Biochemist: The target is the molybdopterin synthase sulfur carrier subunit from Gammaproteobacteria: MTPKNYFKILFFGRLRDFSKNIKNEIPVSDEIKCVEDVILYLDTLNPYLGKELRKPFTLVSVNKNLVKTDFPIVGGEEVAFLPPVTGG

The starting antibody Fv, with heavy (HC) and light (LC) chains each numbered sequentially, is: VH: QVQLVQSGAEVKKPGASVKVSCKASGYTFTNYAMHWVRQAPGQGLEWMGYIYPQPAFTSYHQNFKDRVTMTRDTSISTAYMELSRLRSDDTAVYYCARLASYGESESGRGIWGQGTTVTVSS VL: DIVMSQSPSSLSASVGDRVTITCKSSQSLFSYWRGENELAWYQQKPGKSPKLLIYWADELQSGVPDRFSGSGSGTDFTLTISSLQPEDFATYYCQQYDRHYTFGQGTKLEIK

The structures and outcomes discussed here are a model's predictions, plausible but untested by experiment.

What does LC R34H do?

Structural biologist: It scores below the starting design, which remains the incumbent. LC Arg34, in CDR-L1, forms salt bridges with Glu36 and Asp37 on a target helix, though it also lies near the target's positive Lys33. The variant has no reliable pose, but a shorter, mostly neutral histidine probably cannot keep those bridges.

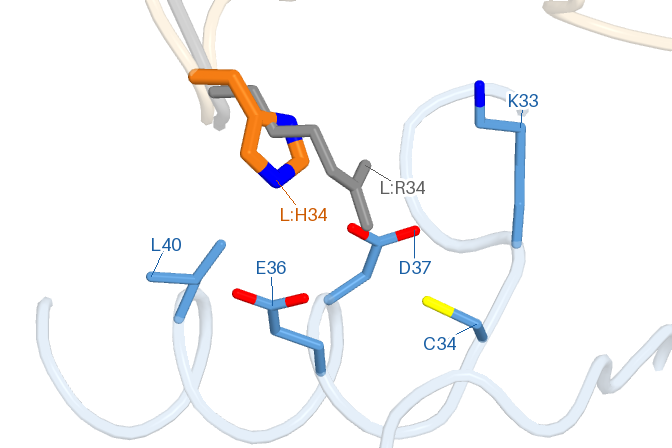
LC R34H is overlaid on the earlier pose, with the old side chain gray, the new one orange, and target Lys33, Cys34, Glu36, Asp37 and Leu40 blue. The close-ups each come from a single predicted structure, whose polar contacts are dashed; a bond that most other predictions lack is treated as absent in the text.

Biochemist: What about HC P55E, in CDR-H2?

Structural biologist: Predicted affinity falls. HC Pro55 rests against target Asn65, Val67 and Phe71. The model cannot place the variant with confidence; a charged glutamate plausibly suits this largely nonpolar patch poorly.

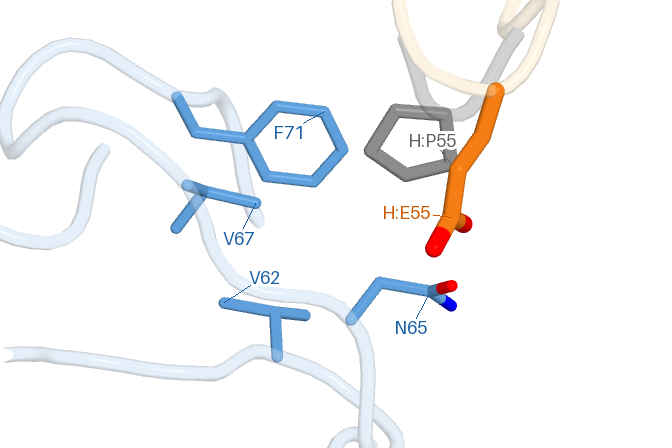
HC P55E is overlaid on the earlier pose beside target Val62, Asn65, Val67 and Phe71.

Biochemist: And HC F57L, in the same loop?

Structural biologist: That is expected to be a weaker binder. HC Phe57 lies against target Phe71 and Pro72. Where leucine would sit is uncertain, but it may lack the broad, flat face needed to cover those rings.

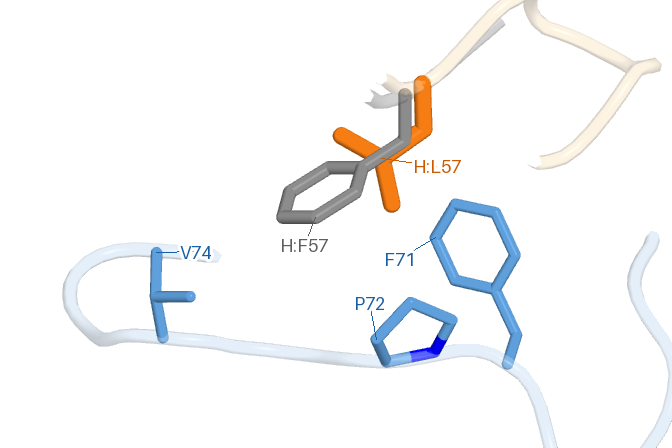
HC F57L is overlaid on the earlier pose beside target Phe71, Pro72 and Val74.

Biochemist: How does HC P55L with LC W33F/E38L fare?

Structural biologist: It scores below the incumbent. Besides replacing the proline, it removes LC Glu38's salt bridge to target Lys33. It also replaces LC Trp33, which hydrogen-bonds to the target's Glu31 backbone and touches Leu40, Tyr41 and Thr44. With no dependable pose and three simultaneous changes, the cost cannot be assigned.

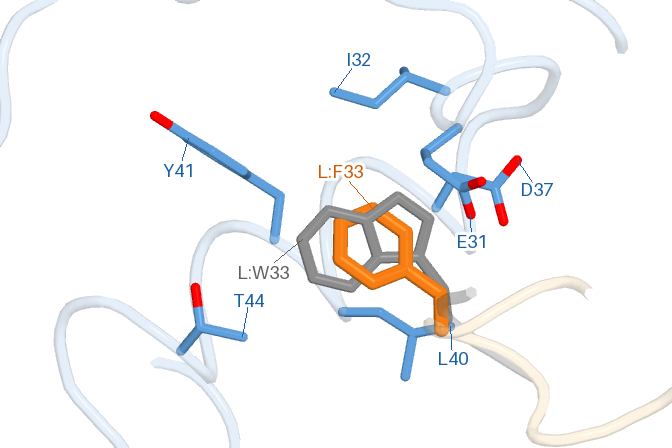
LC W33F is shown with target Glu31, Ile32, Asp37, Leu40, Tyr41 and Thr44.

Biochemist: What happens with LC D98Y, in CDR-L3?

Structural biologist: Predicted affinity rises, and this becomes the incumbent. LC Asp98 forms a salt bridge with target Lys33. Tyrosine instead lies against target Asp30, hydrogen-bonds to Glu31 and uses its own backbone to hydrogen-bond to Lys33. A larger, neutral hydrogen-bond donor seems to suit this acidic loop better than another negative charge.

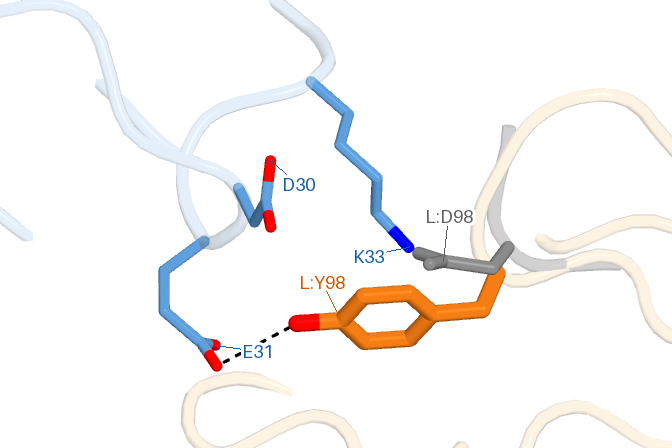
LC D98Y is shown with target Asp30, Glu31 and Lys33.

Biochemist: On that background, what does LC W33L do?

Structural biologist: It scores far above the incumbent and is carried forward. Leucine keeps tryptophan's contacts with target Glu31, Asp37, Leu40 and Tyr41, though not Thr44. The hydrogen bond to Glu31's backbone gives way to one from leucine's own backbone to Glu31.

Nearby, LC Ser31 gains a hydrogen bond to target Glu31, and HC Tyr102 regains contact with target Lys33. LC Arg34 recovers its bridge to target Glu36 and no longer crowds Lys33. The smaller hydrophobic side chain may let CDR-L1 settle more comfortably.

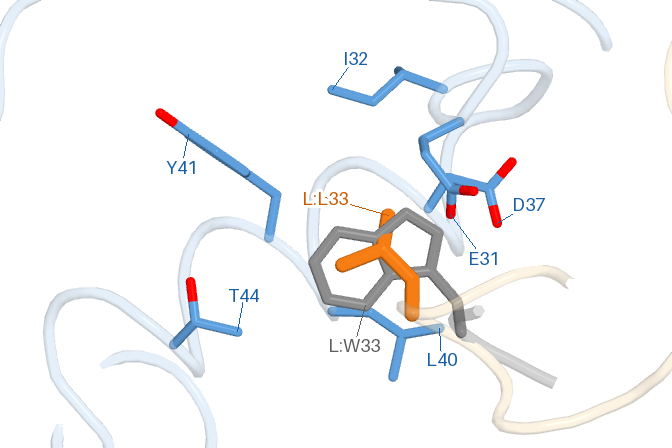
LC W33L is shown with target Glu31, Ile32, Asp37, Leu40, Tyr41 and Thr44.

Biochemist: The next step is HC F57P/Y102R with LC F30L. How does it compare?

Structural biologist: Predicted affinity falls, so the incumbent stays. HC Arg102, in CDR-H3, adds a salt bridge to target Asp37 and hydrogen bonds to the backbone of Asp30 and Glu31. However, HC Pro57 touches only target Phe71, where phenylalanine also reaches Pro72 and Val74. HC Pro55 loses target Val67, and LC Glu38 loses its salt bridge. LC position 30 only grazes target Glu31 either way. The lost packing may outweigh the new polar contacts, though this step isolates nothing.

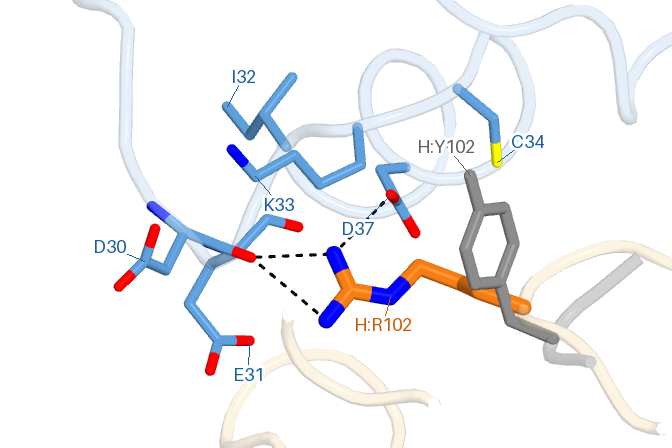
HC Y102R is shown with target Asp30, Glu31, Ile32, Lys33, Cys34 and Asp37.

Biochemist: What about HC F57M/G103E with LC L33N?

Structural biologist: It is expected to be a much weaker binder, and no trustworthy pose emerges. Methionine removes the ring at HC 57, glutamate replaces a glycine that skims the target's acidic Asp70, and polar asparagine replaces the leucine against target Leu40 and Tyr41. Any of these could contribute.

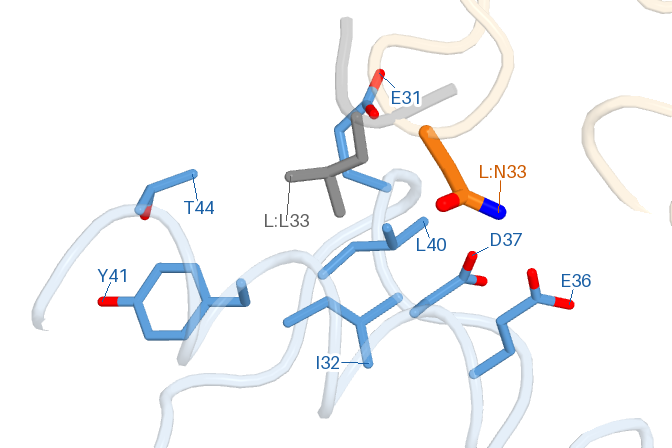
LC L33N is overlaid on the earlier pose near target Glu31, Asp37, Leu40, Tyr41 and their neighbors.

Biochemist: And HC Q54E by itself?

Structural biologist: Predicted affinity is essentially unchanged, and the incumbent is kept. HC Gln54 has no consistent target contact, and glutamate only brushes target Lys68, apparently too lightly for the opposite charges to matter.

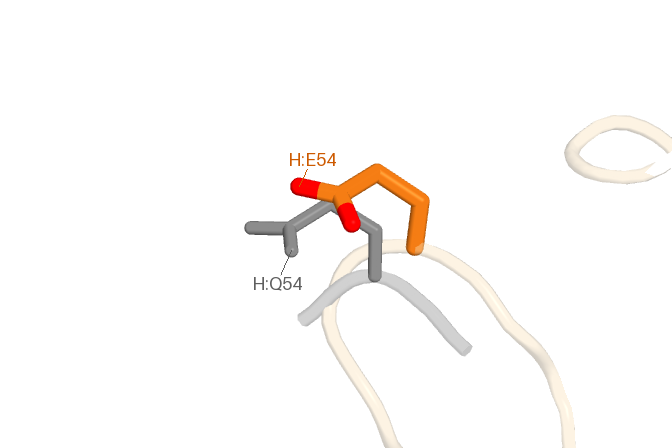
HC Q54E is shown with no target residue close enough to draw.

Biochemist: What does LC R34Y give?

Structural biologist: A design that scores far below the incumbent. LC Arg34 now lies against target Glu36 and Leu40 while bridging to Glu36 and Asp37. The tyrosine variant's pose is unresolved, but together with histidine it suggests that a ring cannot replace a long, positive side chain here.

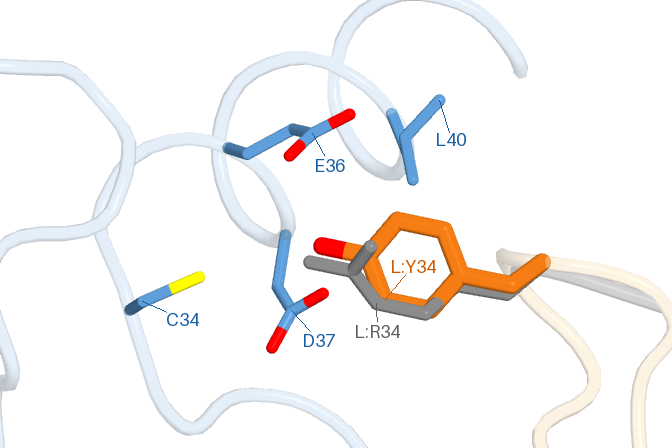
LC R34Y is overlaid on the earlier pose beside target Cys34, Glu36, Asp37 and Leu40.

Biochemist: How about HC Y50W/Y102S with LC Y98R?

Structural biologist: Predicted affinity falls. HC Trp50 touches target Pro72, as tyrosine does. HC Ser102 gives up tyrosine's packing against target Lys33 and Cys34 and hardly reaches the surface. LC Arg98 forms a salt bridge with target Glu31 but brings positive charge close to Lys33. Lost packing or repulsion could each be responsible.

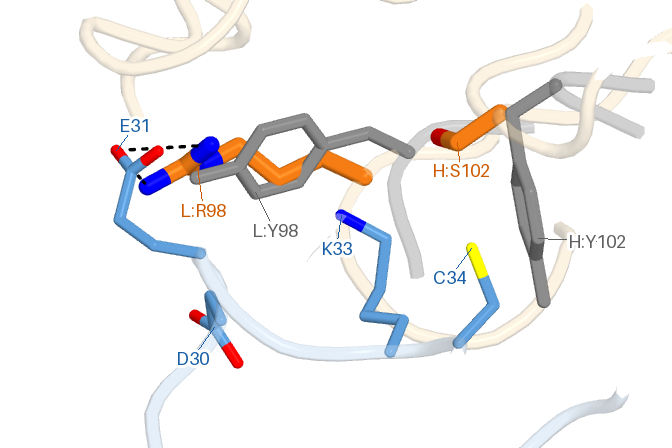
LC Y98R and HC Y102S are shown with target Asp30, Glu31, Lys33 and Cys34.

Biochemist: And HC P55G?

Structural biologist: It scores below the incumbent. Glycine loses proline's contacts with target Val67 and Phe71, and HC Phe57 also comes away from Phe71, although HC Gln54 gains a hydrogen bond to the target's Leu66 backbone. Proline probably supplies both nonpolar surface and a firm loop shape, which would fit the glutamate and leucine variants too.

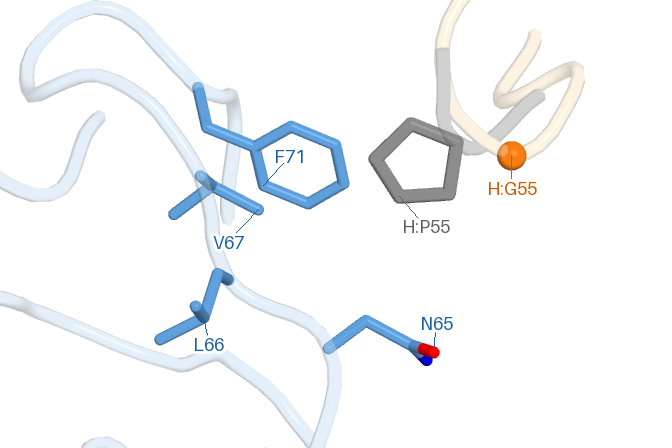
HC P55G is shown with target Asn65, Leu66, Val67 and Phe71.

Biochemist: What comes of HC Y102R/S105K with LC S31H?

Structural biologist: It is expected to be a stronger binder and becomes the incumbent. HC Arg102 keeps contact with target Lys33, gives up Cys34, bridges to Asp37 and hydrogen-bonds to Asp30's backbone. HC Lys105 pairs with target Glu36, where serine has no regular partner. LC His31 rests against target Glu31, replacing serine's hydrogen bond with one to that residue's backbone.

Elsewhere, HC Asn31 gains a hydrogen bond to target Lys68, while LC Glu38 loses its bridge and LC Leu33 some packing. Added positive charge facing the acidic helix is a plausible explanation, but no single change can take the credit.

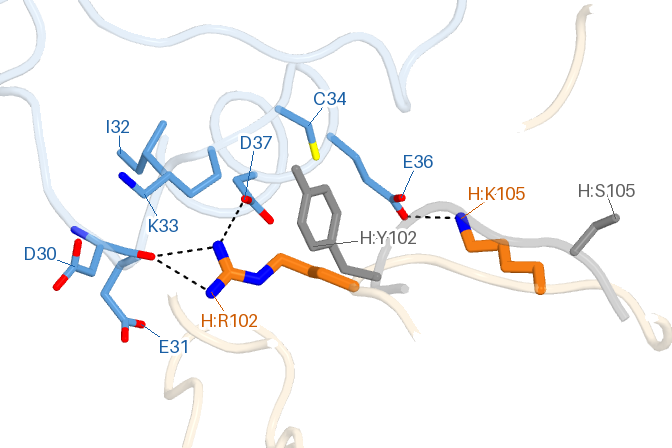
HC Y102R/S105K is shown with target Asp30 through Cys34, Glu36 and Asp37.

Biochemist: From there, what does HC Q54E/F57P/E104S do?

Structural biologist: Predicted affinity falls sharply. HC Glu54 only skims target Phe71, and HC position 104 has no lasting contact before or after. HC Pro57 loses target Pro72 and Val74. HC Asn31 also loses its hydrogen bond to target Lys68, HC Tyr52 its packing against Asp70, and HC Pro55 its contact with Val67.

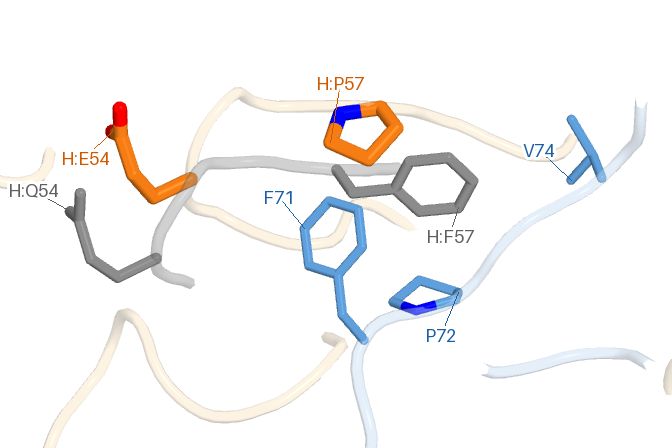
HC Q54E/F57P is shown with target Phe71, Pro72 and Val74.

Biochemist: And HC F57P alone?

Structural biologist: It scores far below the incumbent, so this change suffices for a large predicted loss. Proline again keeps only target Phe71, and the neighboring hydrogen bond to Lys68 and contact with Val67 again disappear. Alongside the leucine and methionine variants, this suggests that the site favors a broad aromatic ring; proline may also distort the loop.

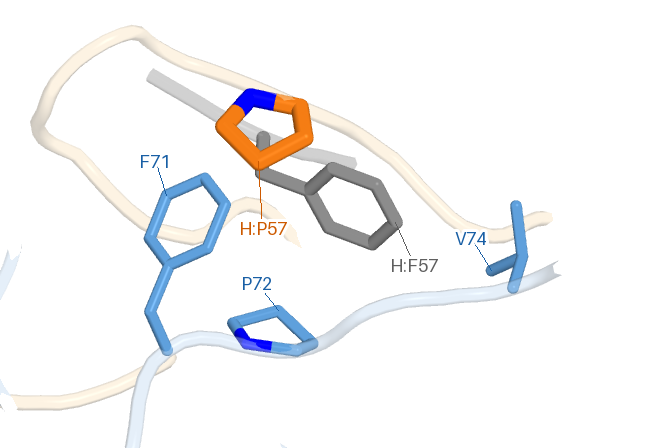
HC F57P is shown with target Phe71, Pro72 and Val74.

Biochemist: Which design is best overall?

Structural biologist: The one carrying HC Y102R/S105K and LC S31H/W33L/D98Y. It scores far above the start and has a confidently predicted interface: VH: QVQLVQSGAEVKKPGASVKVSCKASGYTFTNYAMHWVRQAPGQGLEWMGYIYPQPAFTSYHQNFKDRVTMTRDTSISTAYMELSRLRSDDTAVYYCARLASRGEKESGRGIWGQGTTVTVSS VL: DIVMSQSPSSLSASVGDRVTITCKSSQSLFHYLRGENELAWYQQKPGKSPKLLIYWADELQSGVPDRFSGSGSGTDFTLTISSLQPEDFATYYCQQYYRHYTFGQGTKLEIK

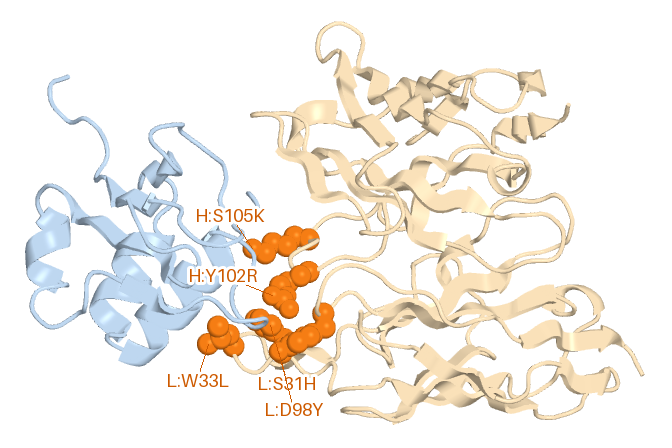
The final complex is shown with the target pale blue, the binder pale orange and the side chains that differ from the start as orange spheres.

Biochemist: So what does this target want from a binder?

Structural biologist: The predictions favor long, positive side chains facing target Glu36 and Asp37. The clearest case is LC Arg34, while HC Arg102 and Lys105 are supported only as a group with LC His31. Beside them, target Leu40 and Tyr41 favor a compact hydrophobic residue, LC Leu33, over tryptophan.

Along the target's Asp30 to Lys33 loop, they favor packing combined with hydrogen bonds, from LC His31, Tyr32 and Tyr98, with LC Arg99 bridging to Asp30. The target's Val67, Phe71, Pro72 and Val74 call for rings: HC Pro55 and Phe57, flanked by HC Tyr50 and Tyr52.

They argue against trading LC Arg34 for an aromatic residue, making HC 55 charged or flexible, and removing the aromatic ring at HC 57.